The target is riboflavin kinase from an Erysipelotrichia bacterium, possibly one domain of the protein; enzymes of this family phosphorylate riboflavin (vitamin B2) to make FMN.

Target sequence: MEEKNNRLPIYETEGIVIHGRGNGKLLGMPTANLKIEDDMKLPKSGVYISRIYLDEQIFYGVTHIGRRPTIDDGKDISFETHILNFNKDIYGQKLKVQLFSKIRSIKRFAKLSSLFDQIKKDCAIAQEYWGIK

The binder is a nanobody, a single antibody domain of 122 residues that meets its target mainly through three loops, CDR1 to CDR3. Residues are numbered sequentially along each chain shown, not by an antibody scheme.

Starting binder sequence: EVQLQASGGGLVQAGGSLRLSCAASGSILDTYIMAWYRQSPGKERELVAKSLENRIYYADSVKGRFTISNDAAKNTVDLQMNSLKPEDTAVYYCNAFDPLGGYGDDDDYDVWGQGTQVTVSS

Here is the predicted structure of the unmutated complex.
Amino acid sequence: MEEKNNRLPIYETEGIVIHGRGNGKLLGMPTANLKIEDDMKLPKSGVYISRIYLDEQIFYGVTHIGRRPTIDDGKDISFETHILNFNKDIYGQKLKVQLFSKIRSIKRFAKLSSLFDQIKKDCAIAQEYWGIK
Amino acid sequence: EVQLQASGGGLVQAGGSLRLSCAASGSILDTYIMAWYRQSPGKERELVAKSLENRIYYADSVKGRFTISNDAAKNTVDLQMNSLKPEDTAVYYCNAFDPLGGYGDDDDYDVWGQGTQVTVSS
């Protein structure tokens, strides 16, 4: 039986997990955040199916890529990965994150309940992609 | 456009209390993530508390002593600070973030209020 781990990623990066803003935790989607210093090869903003390597273990997740204007005329890049079935604080640890399929583009929601429903759908898509429950 | 104004700072003895208020120029939407941060001299700005509806997060250093709450009548997000310590001395800032553009949305931005000084004497 073919293992889904053999799929080829469209983008790969690694780095040290940094403190995020904590917004994902309030939205029910805690994230491990990486600082992206060079966005030349970074995919378009959106939500992506991801695979994560930590301490020789493989995890799966959903990664948000965002680009926000800053006061200094630059862009603040967010690269935030929610790891499925995972509830450990890994600040300061090294992660490798691979992106596979884009689930969706970033979109504006009319109300919080719609946003929460979409977060659940995103996670379900990643679970089905990897064949996990 | 949301604009924020923090108030309520002052000088207080250790063990005392203060209540900070963050007034918004627009309606505080049930949808914004509201937060308090603080910055001591020579240190980086640090999170104190965040709220979204009934969901609340506190930094470990303030759990059990500080309470964030909304006051819909005043359109404010308040920070009740009890059992104050000299370590709590800082400029306190309020912040608002609109999550409805999607987490990590390119069009979203933070709104910051001017700070209010809290000084706790021993």

In the starting model, the site combined a greasy surface with a charged rim. Leu26, Leu112 and Phe116 of the target lay on helices, while its Arg21, Arg108 and Phe109 lay in loops. The binder's Ile33 (CDR1) and Leu52 (CDR2) packed against the leucines, its Lys50 (CDR2) bonded to Arg21 and Asn23, and CDR3 aspartates paired with the arginines.

All structures and binding outcomes here were computed, not measured, and any of them may be mistaken. Each candidate altered the parent sequence, the best design so far, and replaced it only if binding was predicted to improve.

## Candidate 1: Gly102→Ala, Asp106→Asn

For binding to the target, Gly102→Ala with Asp106→Asn, both in CDR3, was predicted to be harmful, so the parent sequence stood. Gly102 had only brushed the target's Ile106, and Ala102 brushed His64 instead. Asp106 had grazed the target's Arg67 and Pro69; Asn106 held no steady contact. Elsewhere, the binder's Phe97 and Trp112 gained packing on the target's Asn23 and Arg21, but its Asp98 lost a salt bridge with Arg108 and its Leu100 a backbone bond with Phe109. The lost charge pairing may have been part of the cost.

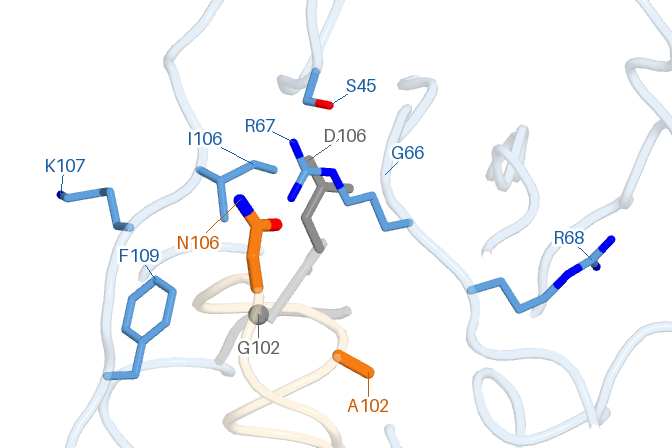
Gly102→Ala and Asp106→Asn near the target's Gly66, Arg67, Arg68 and Ile106, with old side chains gray, new ones orange and target residues blue. Here and below, any dashes link polar atoms that lie close in one sampled model; the text goes by what most predictions agree on, which may be fewer bonds.

## Candidate 2: Leu52→Val, Arg55→Tyr

Here Leu52→Val with Arg55→Tyr, both in CDR2, was predicted to lower binding by a wide margin, and the parent sequence was kept. Leu52 had packed on the target's Leu112. Arg55 had packed on Leu26 and Phe116, and its side chain had bonded to the backbone of Leu26. The model could not place the altered binder reliably, so its contacts cannot be read and the cause stays open.

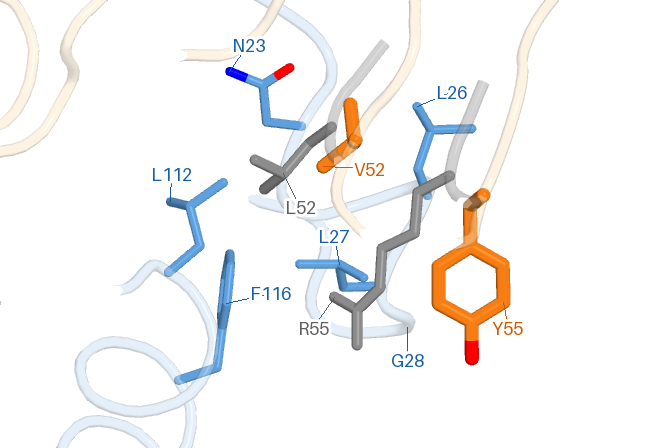
Leu52→Val and Arg55→Tyr beside the target's Leu26, Leu27, Leu112 and Phe116.

## Candidate 3: Pro99→Glu, Asp106→Ile

Pro99→Glu with Asp106→Ile, both in CDR3, likely made a much looser binder than the parent sequence, which was retained. Pro99 had lightly touched the target's Leu27, Leu112 and Leu115, and Asp106 had skimmed Arg67 and Pro69. No dependable placement emerged for the new version. A charged glutamate facing three leucines is a plausible source of trouble, though the two substitutions were not separated.

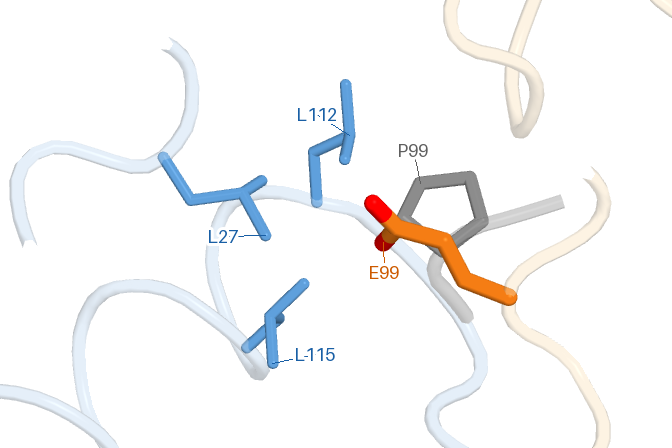
Pro99→Glu, laid onto the earlier design's pose, near the target's Leu27, Leu112 and Leu115.

## Candidate 4: Glu53→Leu, Asp105→Ile

With Glu53→Leu in CDR2 and Asp105→Ile in CDR3, affinity was predicted to improve over the parent sequence, and both substitutions were carried forward. Leu53 kept the packing on the target's Leu112 that Glu53 had made. Asp105 had merely grazed Arg67 and Arg68, whereas Ile105 packed on Leu27, Met29 and Thr31 and made a backbone bond to Glu80. The binder's Tyr103 exchanged its contacts with Glu80 for a backbone bond to Ser78, Phe97 packed on Asn23, and Asp106 on Gly20. An aliphatic side chain probably suited the greasy surface around Leu27 and Met29 better than a charged one.

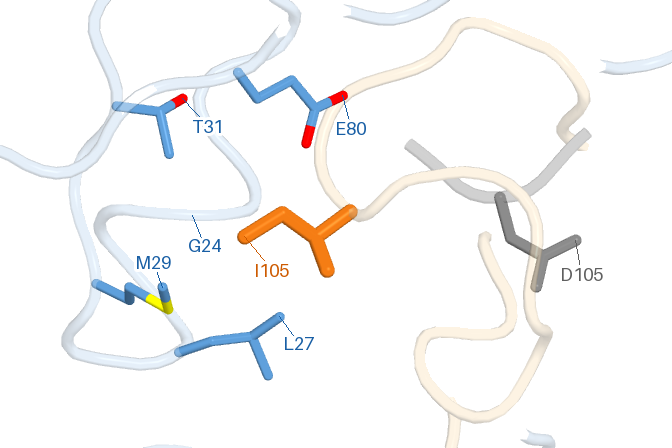
Asp105→Ile, with the old binder laid onto the new pose, near the target's Leu27, Met29, Thr31 and Glu80.

## Candidate 5: Ser51→Pro, Asp108→Tyr

The predicted change in binding for Ser51→Pro (CDR2) with Asp108→Tyr (CDR3) was a large decrease, and neither was kept. Ser51 had touched the target's Leu26 only lightly. Asp108 had packed on Arg21 while sitting near Asp76, a residue of like charge. Tyrosine removed that repulsion, yet the model found no trustworthy arrangement. The earlier contacts do not explain so large a loss.

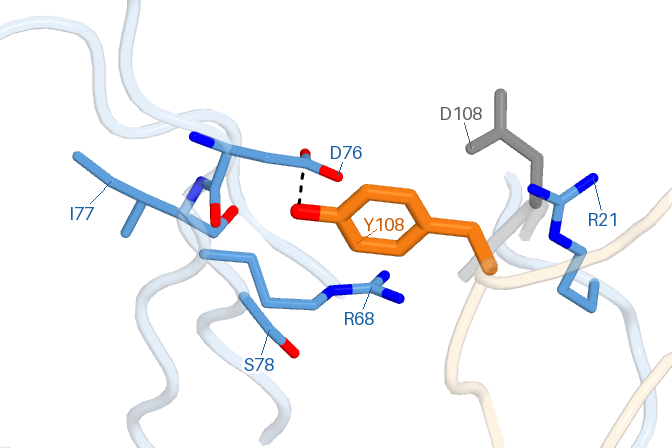
Asp108→Tyr near the target's Arg21, Arg68, Asp76 and Ser78.

## Candidate 6: Lys50→Arg, Leu53→Ile

The likely effect of Lys50→Arg with Leu53→Ile, both in CDR2, was that binding got much weaker, and the parent sequence remained. Lys50 had bonded through its side chain to Asn23 and the backbone of Arg21 on the target, and had packed on Leu26. Leu53 had packed on Leu112. Both replacements kept the general character of the side chain, but the pose was no longer reliable. Arginine keeps lysine's charge but is bulkier, which may have mattered at so well-occupied a spot.

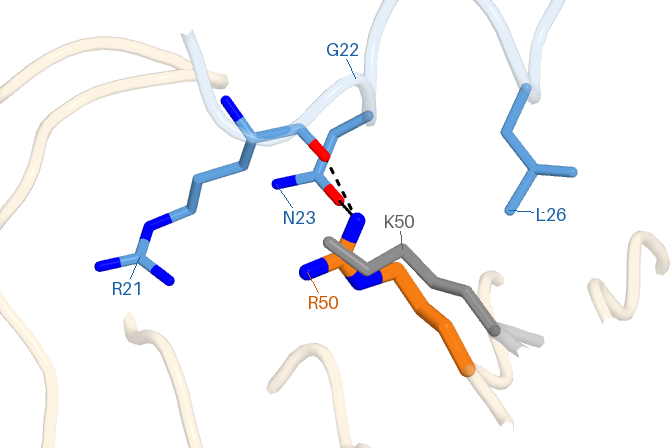
Lys50→Arg near the target's Arg21, Gly22, Asn23 and Leu26.

## Candidate 7: Leu100→Asp, Tyr109→Asp

For binding to the target, Leu100→Asp with Tyr109→Asp, both in CDR3, was predicted to be severely harmful, and the parent sequence stood. Leu100 had packed on the target's Phe109, Lys111, Leu112 and Leu115 while its backbone bonded to that of Phe109. The binder's Tyr109 had packed on Arg68. The altered loop could not be placed with confidence. Aspartate's charge was probably ill suited to the largely hydrophobic surroundings of Leu100.

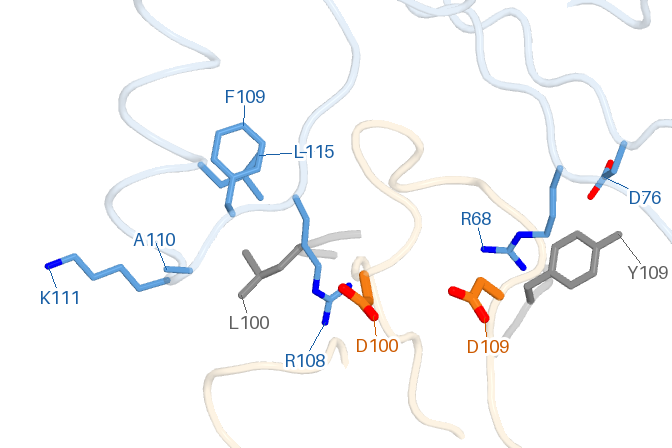
Leu100→Asp and Tyr109→Asp, laid onto the earlier design's pose, near the target's Arg68, Phe109, Lys111 and Leu115.

## Candidate 8: Ile33→Gln, Leu100→Met

Here Ile33→Gln in CDR1 with Leu100→Met in CDR3 was predicted to lower binding greatly, so neither entered the parent sequence. Ile33 had packed on the target's Asn23, Leu26 and Leu27; Leu100 had held its place against Phe109, Lys111, Leu112 and Leu115. The model again lacked a firm pose. Methionine is still hydrophobic, so polar glutamine against the leucines is the likelier fault, but the test did not isolate it.

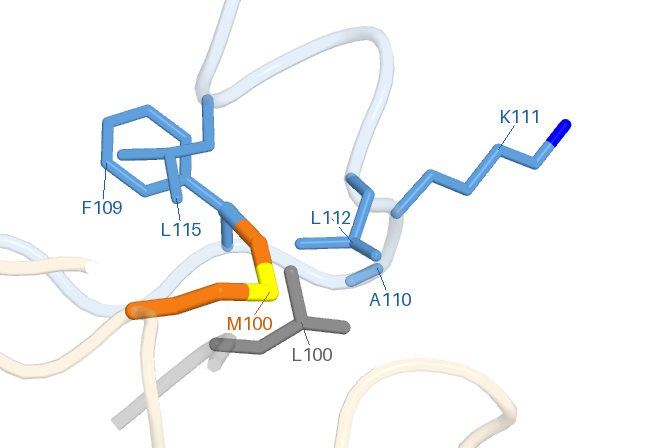
Leu100→Met near the target's Phe109, Lys111, Leu112 and Leu115.

## Candidate 9: Ile56→Leu, Tyr109→Leu

Ile56→Leu in CDR2 with Tyr109→Leu in CDR3 likely made a far looser binder than the parent sequence, which was unchanged. Position 56 touched the target's Leu26 faintly before and after. Tyr109 had packed on Arg68, but Leu109 had no lasting contact. The binder's Tyr103 also lost its backbone bond to Ser78, and its Asp106 lost side-chain bonds to the backbones of Arg21 and Gly22. Leucine lacks the aromatic ring that can interact favorably with arginine's charge, a possible reason for the loss at position 109.

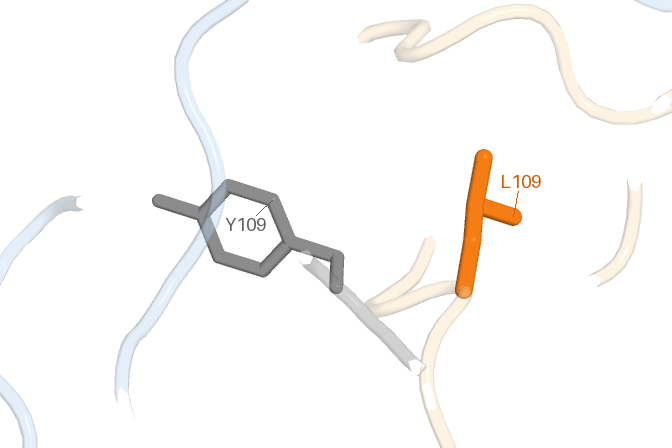
Tyr109→Leu, with the old binder laid onto the new pose and no target residue close enough to be drawn.

## Candidate 10: Ile56→Gly, Asp108→Ser

With Ile56→Gly in CDR2 and Asp108→Ser in CDR3, affinity was predicted to diminish against the parent sequence, which was kept. Gly56 lost the faint touch on the target's Leu26. Asp108 had packed on Arg21 near the like-charged Asp76; Ser108 instead made a backbone bond to Arg68. The whole pose shifted. The binder's Asp30 gained a backbone bond with Leu112, Ile33 packed on Leu112, and Leu52 moved from Leu112 to Leu27, while Ile33 and Lys50 both lost Leu26. With gains and losses so mixed, the contacts do not settle the cause.

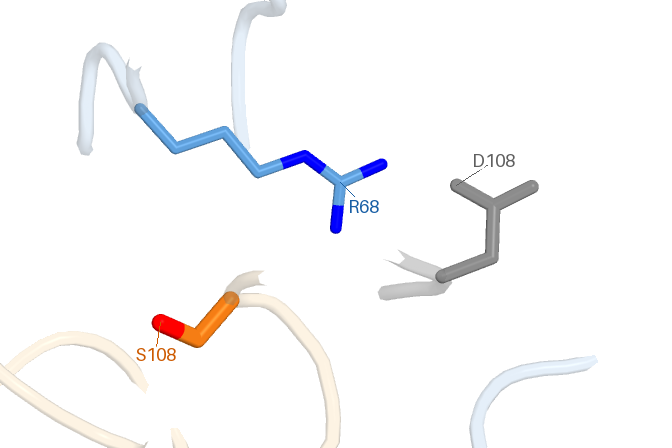
Asp108→Ser, with the old binder laid onto the new pose, near the target's Arg68.

## Candidate 11: Asp30→Asn, Tyr57→Ile

The predicted change in binding for Asp30→Asn (CDR1) with Tyr57→Ile (CDR2) was an increase, and both joined the parent sequence. Position 30 brushed the target's Leu112 with either side chain. Tyr57 had barely reached Leu26, whereas Ile57 packed on both Lys25 and Leu26. The binder's Ile105 gave up its packing on Leu27. The fuller hydrophobic contact at position 57 may have helped, although Asn30 was not tested apart from it.

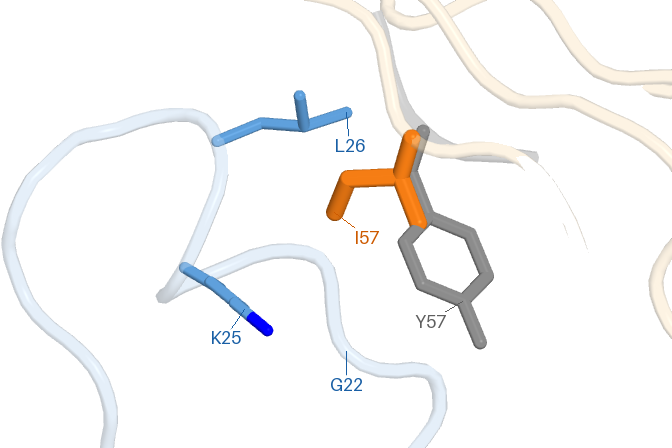
Tyr57→Ile near the target's Gly22, Lys25 and Leu26.

## Candidate 12: Tyr103→Asn, Asp107→Glu

The likely effect of Tyr103→Asn with Asp107→Glu, both in CDR3, was that binding got weaker, and the parent sequence was retained. Tyr103 had packed on the target's Arg67 and Arg68 and made a backbone bond to Ser78; Asn103 packed on Ile106. Asp107 had formed a salt bridge with Arg68, despite lying near the like-charged Glu80, but Glu107 had no steady partner. The binder's Asp106 also lost contacts with Gly20 and Arg21. The missing salt bridge is a reasonable suspect, since glutamate has the same charge but a longer side chain.

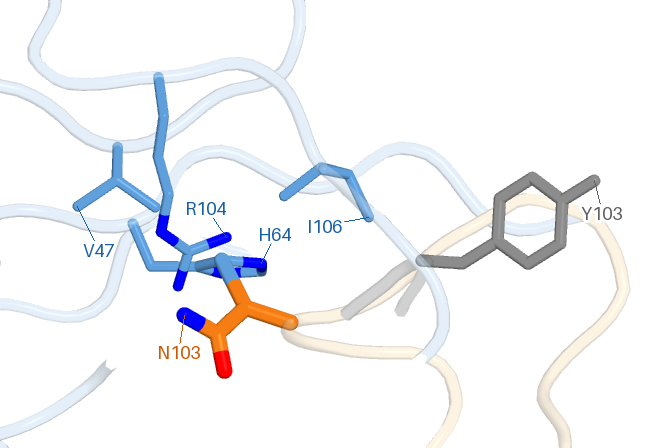
Tyr103→Asn, with the old binder laid onto the new pose, near the target's Val47, His64, Arg104 and Ile106.

## Candidate 13: Arg55→Leu, Asp106→Asn

For binding to the target, Arg55→Leu in CDR2 with Asp106→Asn in CDR3 was predicted to be strongly harmful, and the parent sequence stood. Leu55 kept packing on the target's Leu26 but lost Phe116 and the bond to the backbone of Leu26. Asp106 had packed on Gly20, Arg21 and Gly22, with side-chain bonds to the backbones of Arg21, Gly22 and Asn23. Asn106 bonded instead to the backbones of Gly22, Asn23 and Gly24 and to Thr31, keeping its own backbone bond to Glu80. Asparagine's missing negative charge, close to Arg21, may have outweighed these replacements.

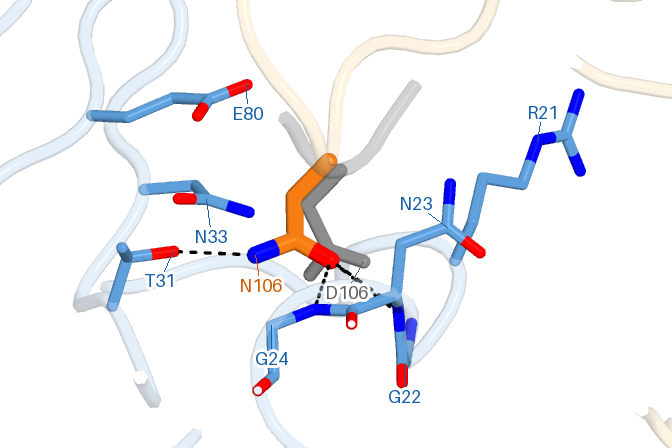
Asp106→Asn near the target's Arg21, Gly22, Asn23, Thr31 and Glu80.

## Candidate 14: Ser51→Asn, Asp106→Tyr

Here Ser51→Asn in CDR2 with Asp106→Tyr in CDR3 was predicted to lower binding sharply, and neither was adopted. Asn51 lost the light touch on the target's Leu26. Tyr106 packed on Ser78 and kept the backbone bond to Glu80, but the side-chain bonds of Asp106 to Arg21, Gly22 and Asn23 were gone. The pose shifted, and the binder's Ile33 and Lys50 lost Leu26 while Leu52 lost Leu112. Bulky, uncharged tyrosine was probably a poor substitute for aspartate here.

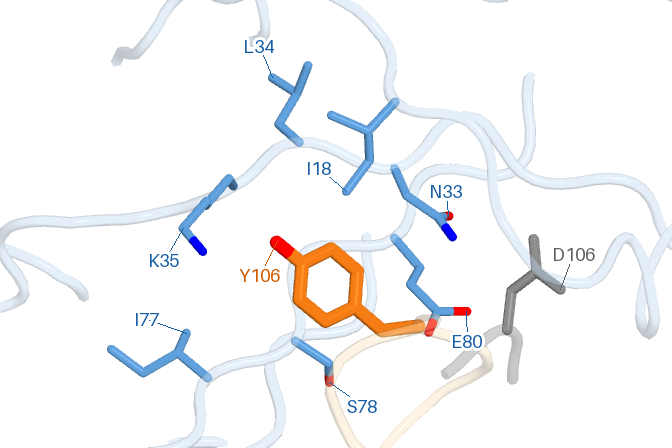
Asp106→Tyr near the target's Asn33, Leu34, Ser78 and Glu80.

## Candidate 15: Leu52→Asp, Tyr103→Asn

Leu52→Asp in CDR2 with Tyr103→Asn in CDR3 likely made a much looser binder than the parent sequence, which was kept. Leu52 had packed on the target's Leu26 and Leu112, and Tyr103 on Arg67 and Arg68. No credible pose was found for the new version. A charged aspartate against two leucines offers a plausible explanation.

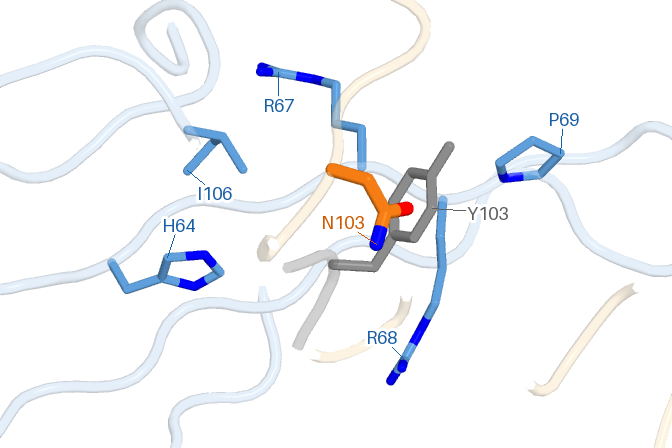
Tyr103→Asn near the target's His64, Arg67, Arg68 and Ile106.

## Candidate 16: Leu53→Ser, Tyr103→Trp

With Leu53→Ser in CDR2 and Tyr103→Trp in CDR3, affinity was predicted to diminish against the parent sequence, which remained in place. Ser53 scarcely met the target's Leu112, on which Leu53 had packed. Trp103 left Arg67 and Arg68 and packed on Met29, Thr31, Val47, Val62 and His64. Meanwhile the binder's Ile105 lost its backbone bond to Glu80, and Asp106 its bond to the backbone of Arg21. Small, polar serine probably served Leu112 poorly, and tryptophan's wide new contact did not make up the difference.

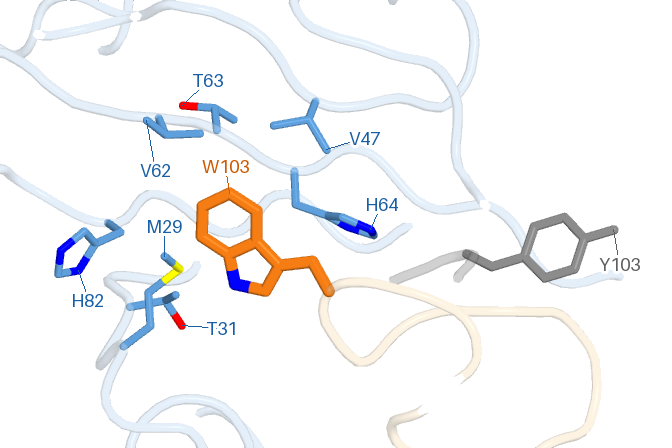
Tyr103→Trp, with the old binder laid onto the new pose, near the target's Met29, Val47, Val62 and His64.

## Candidate 17: Tyr103→Asn, Asp108→Gly

The predicted change in binding for Tyr103→Asn with Asp108→Gly, both in CDR3, was an increase, and both were carried forward. Asn103 packed on the target's Ile106. Asp108 gave up a salt bridge with Arg21, and Gly108 only grazed Arg68. The binder's Ile33, Leu52 and Arg55 each lost some packing on the target's helices. In return, its Asn30 packed on Lys111 and bonded to the backbone of Leu112 through both side chain and backbone. Those new polar bonds may have offset the losses.

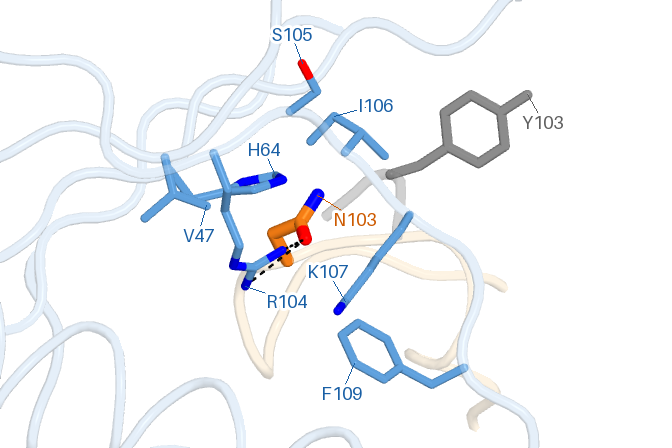
Tyr103→Asn, with the old binder laid onto the new pose, near the target's His64, Arg104, Ile106 and Phe109.

## Candidate 18: Leu52→Ala, Arg55→Leu

The likely effect of Leu52→Ala with Arg55→Leu, both in CDR2, was that binding got stronger, and both entered the parent sequence. Leu52 had packed on the target's Leu26 and Leu27, while Ala52 packed on Phe116. Arg55 lost its bond to the backbone of Leu26, but Leu55 packed on Leu26 and Phe116. The binder's Ile33 regained Leu26, Asn95 bonded to Arg21, and Ile105 packed on Gly24. Uncharged leucine probably suited this hydrophobic patch.

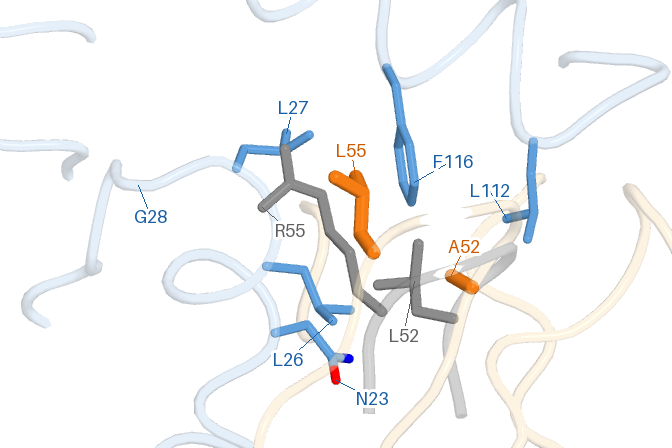
Leu52→Ala and Arg55→Leu near the target's Leu26, Leu27, Leu112 and Phe116.

## The best design

The last candidate was the best overall, with predicted binding far better than that of the starting binder. It carried Asn30, Ala52, Leu53, Leu55, Ile57, Asn103, Ile105 and Gly108.

Final binder sequence: EVQLQASGGGLVQAGGSLRLSCAASGSILNTYIMAWYRQSPGKERELVAKSALNLIIYADSVKGRFTISNDAAKNTVDLQMNSLKPEDTAVYYCNAFDPLGGNGIDDGYDVWGQGTQVTVSS

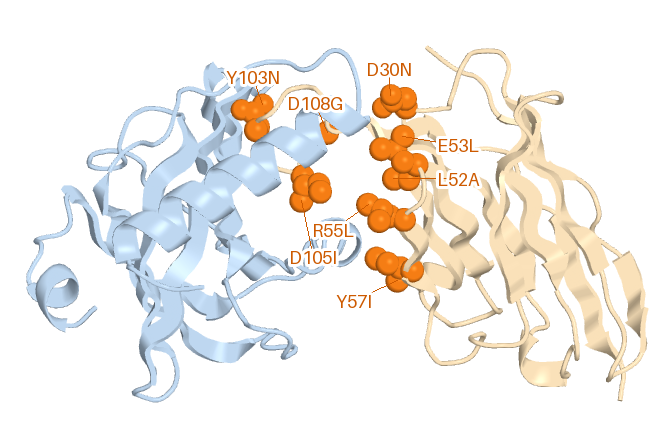
The whole final complex, with the target pale blue, the binder pale orange and the side chains that differ from the start shown as orange spheres.

## What this target wants from a binder

The predictions favor hydrophobic side chains facing the target's helices. In the final model, the binder's Ile33, Leu53, Leu55, Ile57, Pro99, Leu100 and Ile105 covered a surface that included Leu26, Leu27, Leu112, Leu115 and Phe116, with small Ala52 beside Phe116. Candidates with a charged residue at 52, 99 or 100, or a polar one at 33 or 53, all fared worse, though each carried a second substitution.

They also favor selective polar contacts. Lys50 bonded to Asn23 and the backbone of Arg21, and Asn30 to Ser113 and the backbone of Leu112. Asp107 and Asp110 paired with Arg68 and Arg21. Asp106 is best left alone: asparagine, isoleucine and tyrosine there all accompanied losses, though never as single changes. Replacing Tyr109 also coincided with large losses.

Some positions depended on their companions. Tyr103→Asn appeared in two losing candidates and one winning one, so it was tolerable in the right setting. Arg55→Leu failed alongside Asp106→Asn but succeeded with Leu52→Ala. At 108, glycine accompanied a gain, while tyrosine and serine accompanied losses, so the salt bridge made by Asp108 was not essential.

What to avoid, then, is charge against the leucines, loss of Asp106, and the assumption that a similar side chain is safe: Lys50→Arg with Leu53→Ile was predicted to be very costly.